The target is a DUF5615 domain-containing protein from Terriglobia.

Target sequence: MKFLLDENLSELHAKTLRSMGHDVVSVVELGLSGADDLDVRDAAIEQARILVTLDADFANILRYPPANTPGVVRLRLHPAVEEAIDTMLRYAIPRLAGINLSGKLAVVDERKIRIRG

Starting binder sequence: NRRKERRIRRLERKIKKYERKAYKLNKKGKKLRKRIDRIEERIRRTRSPRRRARLKRQLRRLTRQLNVVNRALFKVLAKLEILLDQLRAVERD

Here is the predicted structure of the unmutated complex.
């Protein structure tokens, strides 16, 4: 899979996804630190990458429709500490493999993955 | 009302307790990961099959410890999700 990581995900998270065989770029690597949510979404579309984000705003499908995107994965956890994010990625990403996320929002929490769109 | 306020304060105290536990577990996990990274580098530099086997055993022990910490962390996060949902429900009431 091809991923774009939002700025709140660290190099550890990029390393974890790459170790699973995925193609990963971060918002930081694209020079988009501090960019608003629409710019990040547009970058994901341009790069043909599934956006991985902690931002609750991307769960608002009326403001940020997942249509015409390669997909959005929103990780829902608190507190969003580095090792917890890593654990959630190791849980969720393999379970999303083989699912076509194009135009869809996957919301991940500690218990389940919900796909909308 | 006072009953609602007492319930909110009790939930907030419990949430803070579990947040502190989550941060402590995260710190422990980060320390274990640094040790794992160092052992992995040593394995890459070591050619002796016997020494590599010893390093790999050490790596397995540290990885098991990290998994225990991260499972505990995930349980704490799951508890926090429940507590935060309860707090939101009381506040709406």
């Amino acid at each position: 899979m091809k991923f774009l990581l939002d700025e709140n995900l660290s190099e550890l998270h990029a390393k974890t996804l790459r170790s699973m065989g995925h193609d990963v770029v971060s918002v930081v690597e694209l020079g988009l630190s501090g960019a608003d949510d629409l710019d990040v979404r547009d970058a994901a579309i341009e790069q043909a990458r599934i956006l991985v984000t902690l931002d609750a705003d991307f769960a608002n499908i009326l403001r940020y429709p997942p249509a015409n995107t390669p997909g959005v994965v929103r990780l829902r956890l608190h507190p969003a500490v580095e090792e917890a994010i890593d654990t959630m990625l190791r849980y969720a990403i393999p379970r999303l493999a083989g699912i076509n996320l194009s135009g869809k929002l996957a919301v991940v929490d500690e218990r389940k993955i919900r796909i909308r769109g | 009302n006072r009953r609602k306020e007492r319930r909110i304060r009790r939930l907030e105290r419990k949430i803070k307790k579990y947040e502190r536990k989550a941060y402590k577990l995260n710190k422990k996990g980060k320390k274990l990961r640094k040790r794992i990274d160092r052992i992995e580098e040593r394995i890459r530099r070591t050619r002796s099959p016997r020494r590599r086997a010893r390093l790999k055993r050490q790596l397995r022990r540290l990885t098991r410890q990290l998994n225990v910490v991260n499972r505990a962390l995930f349980k704490v996060l799951a508890k926090l999700e429940i507590l935060l949902d309860q707090l939101r429900a009381v506040e709406r009431d």

Every structure and effect described here is a computed prediction, not a measurement.

The binder's Y23, in its first helix, rests on the target's P79 and V81. In its second helix, N70 grazes target E83 and T87, and L77 lies against target L77, P79 and E110. True or false: Y23I, N70R and L77S together strengthen predicted binding?

Result: False; predicted binding gets far weaker, and the mutant cannot be placed reliably. Shrinking two hydrophobic side chains may strip cover from the target's loop, but no single substitution can be blamed.

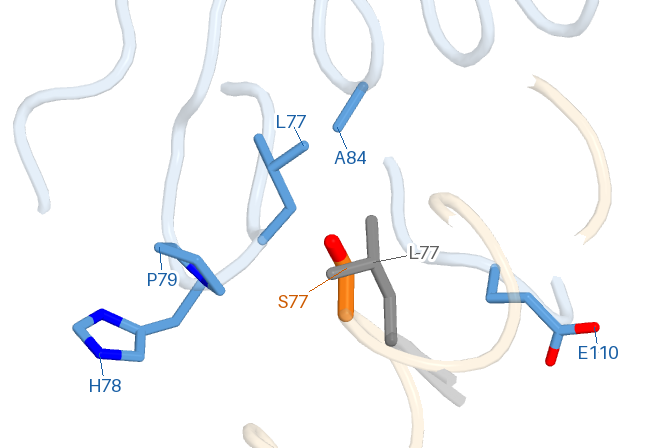
L77S near target L77, H78, P79, A84 and E110, with the old side chain gray, the new one orange and the target blue. Only one of the repeated predictions is pictured each time, with dashes for its possible hydrogen bonds; the text goes by what most predictions agree on, which may be fewer bonds.

Binder E19, in the first helix, leans on the target's loop residue H78 and hydrogen-bonds to it. Is the E19Q mutant predicted to bind more strongly than the starting design?

Result: No, far more weakly. The binder docks differently, with Q19 hydrogen-bonding to the backbone of target E29 and touching G31. Glutamine keeps the shape but drops the charge, so H78 may need a carboxylate partner.

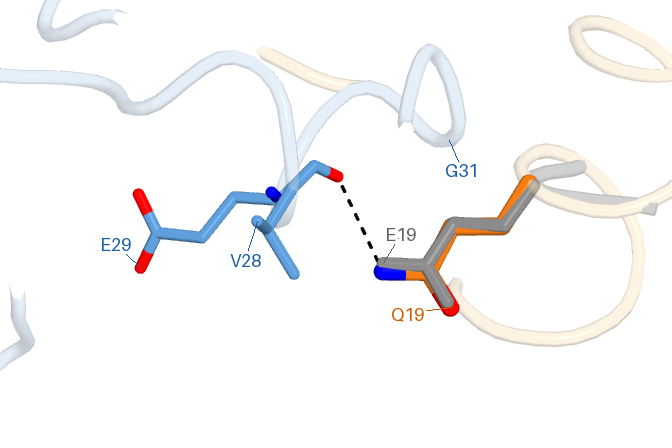
E19Q with target V28, E29 and G31, the old binder laid onto the new pose.

Besides E19 at target H78, the first helix places A22 on target P79 and R33 on target L12, where it forms salt bridges with E83 and D86 despite the nearby positive R90. Is combining E19H, A22M and R33M a predicted gain or loss for binding?

Result: Seemingly a large loss, with no dependable pose. Losing two charged partners or crowding P79 could each contribute.

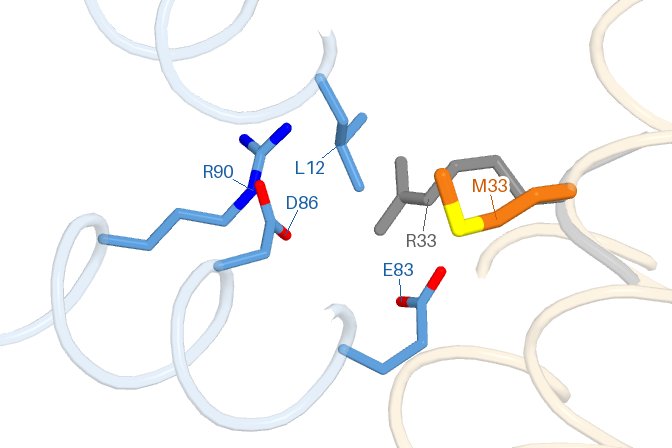
R33M laid onto the earlier pose, near target L12, E83, D86 and R90.

Consider L77E, which replaces the binder leucine lying against target L77, P79 and E110. Does it raise, lower or preserve predicted binding?

Result: It lowers it sharply, and no trustworthy complex emerges. A negative charge is probably unwelcome between hydrophobic residues and the target's own E110.

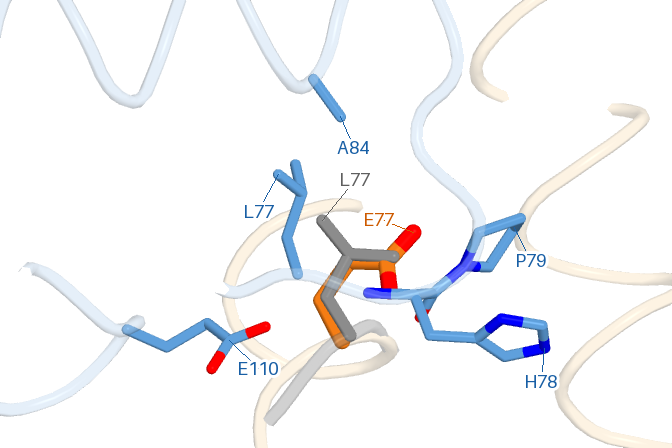
L77E laid onto the earlier pose, near target L77, H78, P79, A84 and E110.

Binder G29, in the first helix, only brushes E83 on a target helix. After G29H, is the binder predicted to attach better?

Result: No, far less well, and its position becomes uncertain. The gap over E83 is probably too narrow for a ring.

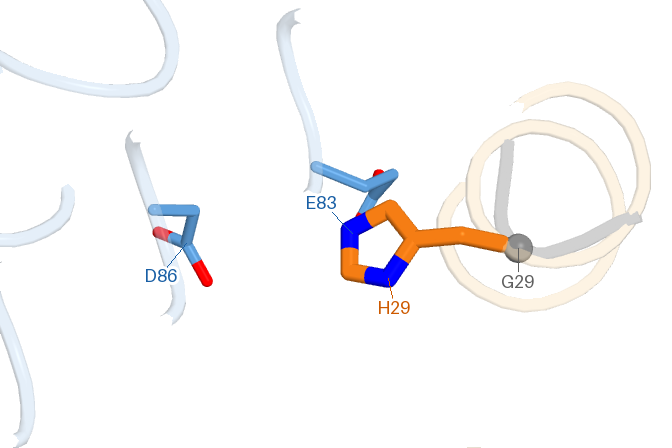
G29H laid onto the earlier pose, near target E83 and D86.

Binder N26 sits on target V81 and E83, hydrogen-bonding to the backbone of E83. In the second helix, F74 covers target T87, M88 and E110, while L80 skims H78 and P79. What is the expected binding outcome of N26R, F74N and L80W together?

Result: Probably much diminished binding, with no convincing pose. The mutant gives up a hydrogen-bonding asparagine and an aromatic contact while adding bulk, and these effects cannot be separated.

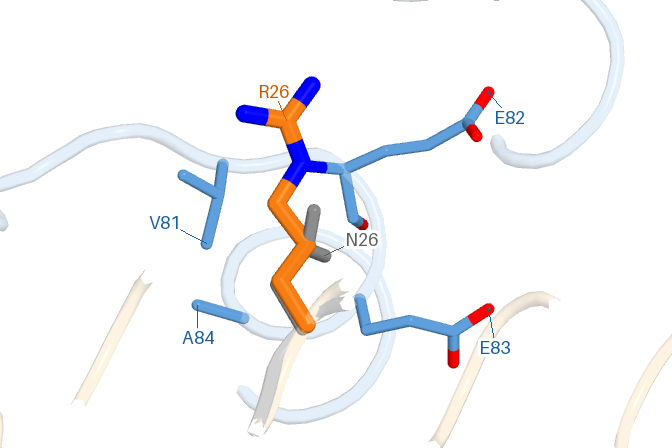
N26R laid onto the earlier pose, near target V81, E82, E83 and A84.

Binder E19 holds target H78, G29 lies close to target E83, and R33 pairs with target E83 and D86. True or false: E19D, G29E and R33I together strengthen predicted binding?

Result: False; predicted binding gets far weaker, and the docking is unresolved. Aspartate may fall short of H78, and the other substitutions leave an acidic patch facing a negative charge instead of a positive one.

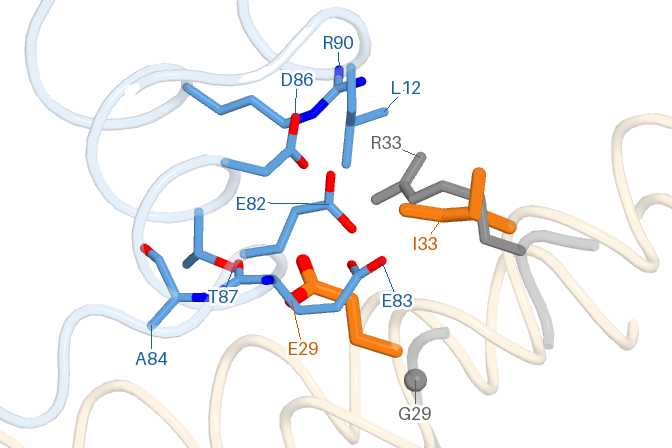
R33I and G29E laid onto the earlier pose, near target L12, E82, E83, A84, D86, T87 and R90.

Binder L80 makes only glancing contact with target H78 and P79. Is the L80I mutant predicted to bind more strongly than the starting design?

Result: No, about equally. Isoleucine touches the same residues just as lightly, which may explain the tie. Binder E81 is no longer close to target D109, without evident benefit.

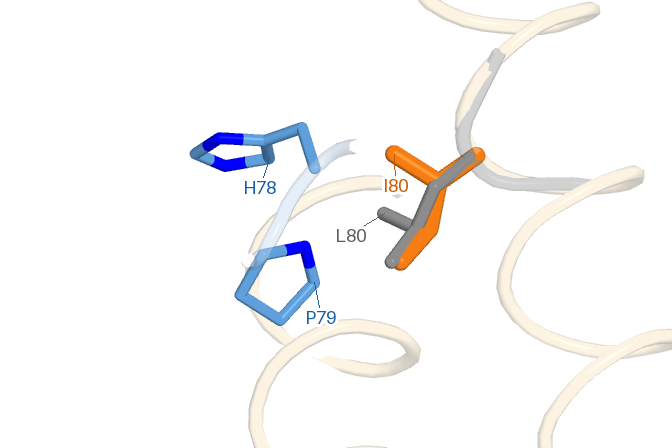
L80I near target H78 and P79.

Binder L77 contacts target L77, P79 and E110, L80 skims H78 and P79, and R88, late in the second helix, sits near the like-charged R76 on a target strand. Is combining L77V, L80I and R88E a predicted gain or loss for binding?

Result: Seemingly neither; a wash. V77 keeps only target L77, I80 settles on H78, and E88 finds no lasting partner. Binder N70 gains a hydrogen bond to target E83 and F74 reaches target Y91, so gains may offset losses.

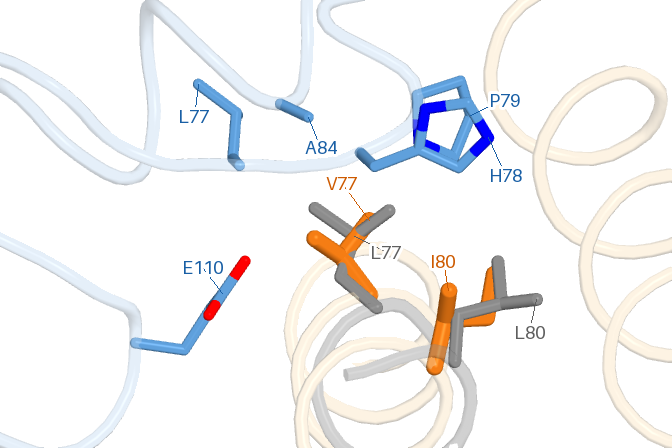
L77V and L80I near target L77, H78, P79, A84 and E110.

Consider D93Q, at the binder's C-terminal residue, which has no stable contact with the target. Does it raise, lower or preserve predicted binding?

Result: It preserves it. Glutamine also stays unengaged, so this position probably matters little.

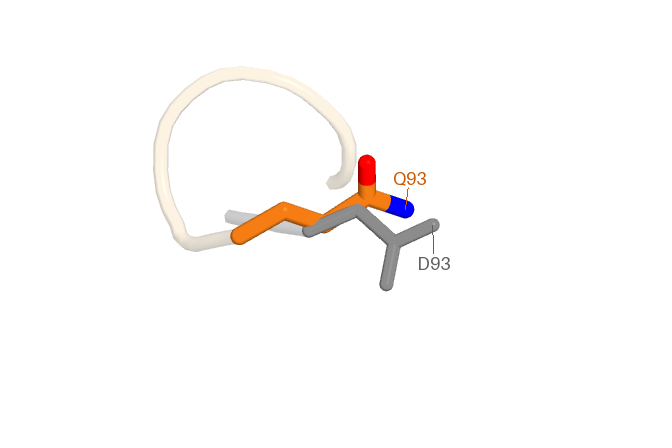
D93Q, with no target residue close enough to draw.

Binder R33 rests on target L12 and bridges to E83 and D86, with target R90 nearby. After R33Q alone, is the binder predicted to attach better?

Result: No, far less well, and no reliable pose remains. The salt bridges apparently outweigh any repulsion from R90, consistent with both earlier mutants that lack this arginine.

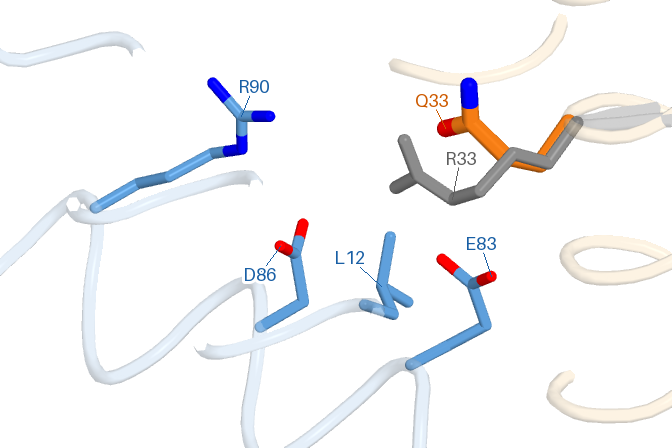
R33Q laid onto the earlier pose, near target L12, E83, D86 and R90.

Binder R88 lies near the target's positively charged R76. What is the expected binding outcome of R88H?

Result: Probably diminished binding. H88 makes no persistent contact, and removing a repulsion would normally help, so the contacts do not explain this loss.

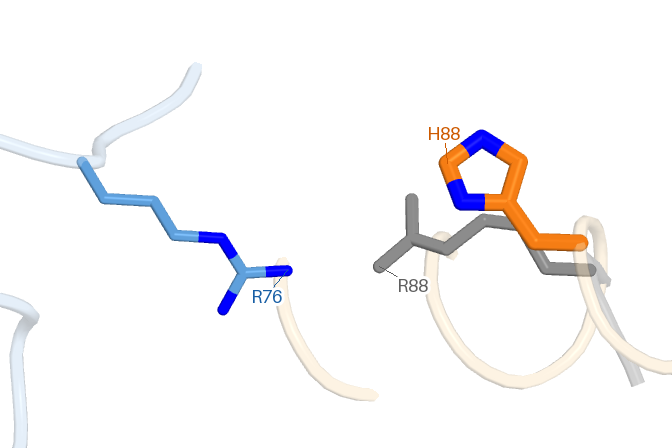
R88H near target R76.

Binder L73, in the second helix, nestles against target V81, E83 and A84. True or false: L73I strengthens predicted binding?

Result: False; predicted binding gets far weaker. I73 only grazes those residues, and binder L77 loses touch with target E110. Branching next to the backbone seems to fit this spot poorly.

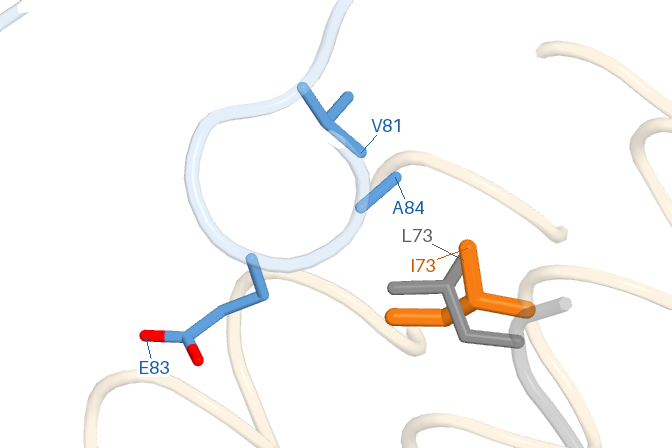
L73I near target V81, E83 and A84.

Binder G29 brushes target E83, L77 lies on target L77, P79 and E110, and neighboring A78 just reaches E110. Is the mutant with G29A, L77T and A78G predicted to bind more strongly than the starting design?

Result: Yes, and it becomes the best design so far, with all three substitutions carried forward. A29 rests on target E83, T77 and L80 now lean on target H78, and G78 still grazes E110. A methyl group may fill the gap over E83 while smaller residues let the second helix settle, though none is tested alone.

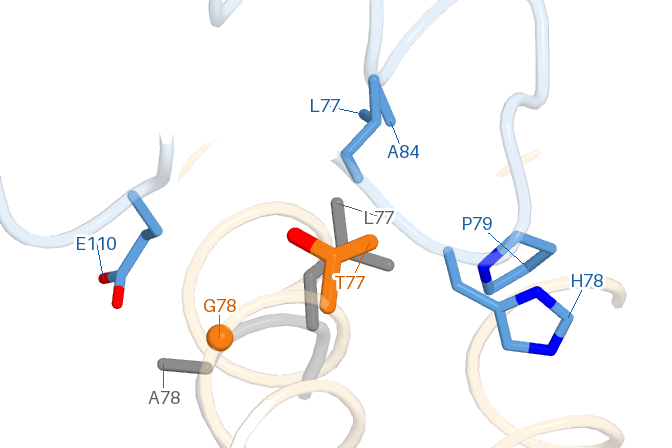
L77T and A78G near target L77, H78, P79, A84 and E110.

Binder N26 lies on target V81 and E83 and hydrogen-bonds to the latter's backbone. Is N26F a predicted gain or loss against the best design so far?

Result: Seemingly a large loss, with no credible placement. Phenylalanine cannot make that hydrogen bond and, like the arginine tried earlier, may be too big.

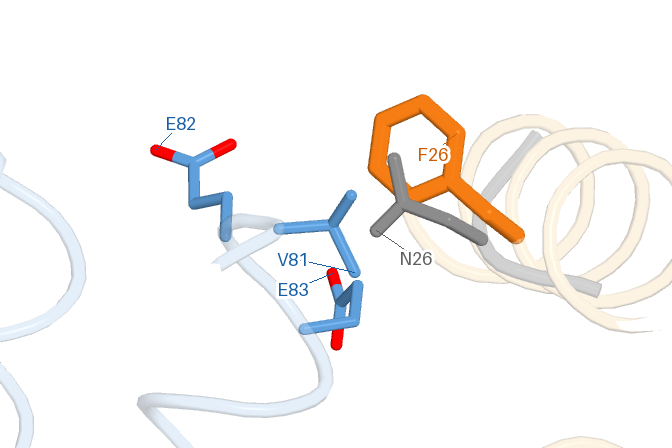
N26F laid onto the earlier pose, near target V81, E82 and E83.

Binder E81, in the second helix, starts with a salt bridge to target R76 but now only grazes R76, L77, H78 and E110. Consider E81S. Does it raise, lower or preserve predicted binding?

Result: It raises it, and the substitution is kept. S81 merely brushes E110, but binder T77 now meets target L77, and the backbone of G78 hydrogen-bonds to E110. Removing a long acidic side chain probably lets the helix approach this acidic loop.

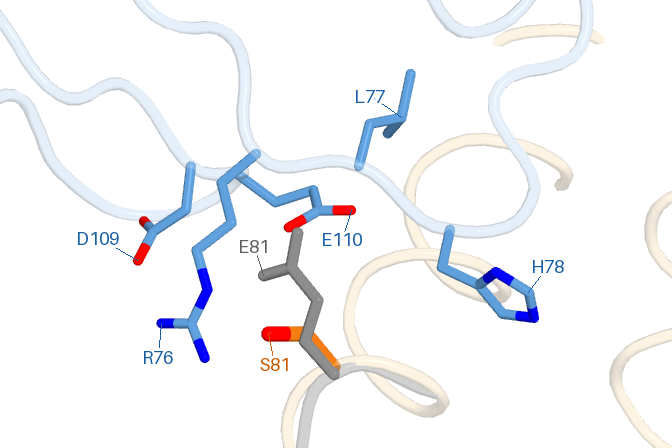
E81S near target R76, L77, H78, D109 and E110.

In the best design so far, binder L80 presses on target H78. After L80I, is the binder predicted to attach better?

Result: Yes, and this substitution is also kept. I80 stays on H78, while binder F74 extends to target Y91. The same change is neutral in the starting design, so its value seems to depend on the surrounding substitutions.

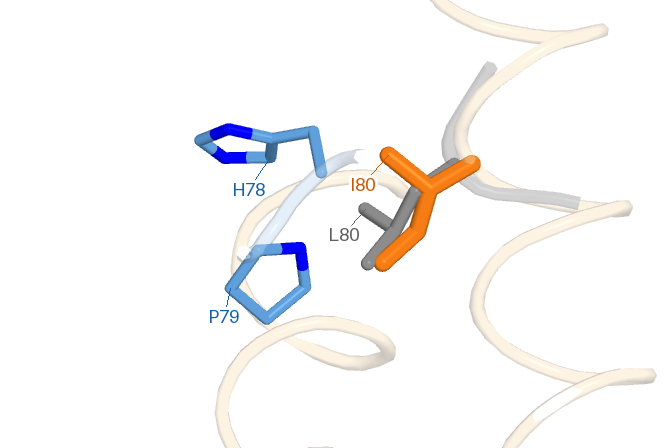
L80I near target H78 and P79.

Binder T77 now touches target L77 and H78 and hydrogen-bonds to E110. What is the expected binding outcome of T77S?

Result: Probably diminished binding, so threonine stays. S77 keeps the bond to E110 and binder S81 adds another, but the contacts with target L77 and H78 go, as does that of F74 with Y91. Threonine's methyl group apparently matters more than an extra hydrogen bond.

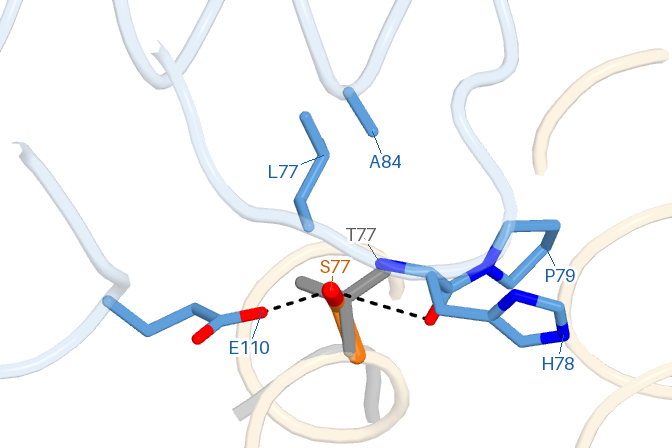
T77S near target L77, H78, P79, A84 and E110.

The best design overall carries G29A, L77T, A78G, L80I and E81S. It is predicted to bind far better than the starting design, with a confidently modelled interface.

Final binder sequence: NRRKERRIRRLERKIKKYERKAYKLNKKAKKLRKRIDRIEERIRRTRSPRRRARLKRQLRRLTRQLNVVNRALFKVTGKISILLDQLRAVERD

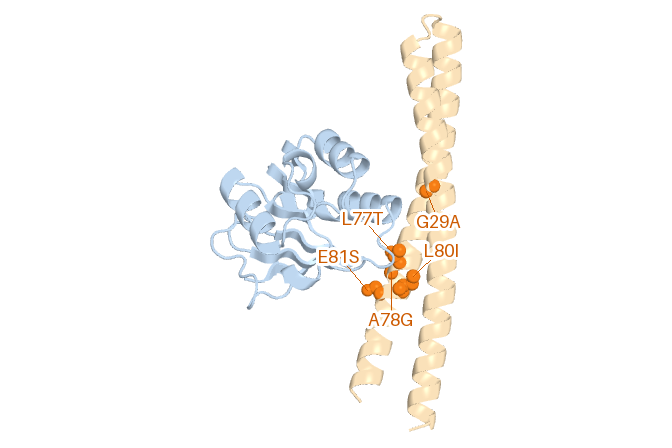
The final complex, with the target pale blue, the binder pale orange and side chains that differ from the start as orange spheres.

The predictions favor a binder that grips the target's loop from L77 to V81 and the helix after it. On the binder's first helix, that means glutamate at 19 for H78, A22 and Y23 over P79, asparagine at 26 for the E83 backbone, a small residue at 29, and K30 and R33 for the acidic E82, E83 and D86.

On the second helix, they favor leucine at 73 against target V81 and A84, and the F74 ring over T87, M88 and Y91. Threonine at 77 offers both packing and a hydrogen bond to E110, accompanied by small residues at 78 and 81 and isoleucine at 80 against H78. In the final model, binder N70 also hydrogen-bonds to target E83, and D85 pairs with target R76 and R111.

The predictions disfavor neutralizing binder E19 or R33, adding bulk at 26 or 29, isoleucine at 73, serine at 77, histidine at 88, and acidic side chains at 77 or 81 beside the target's E110.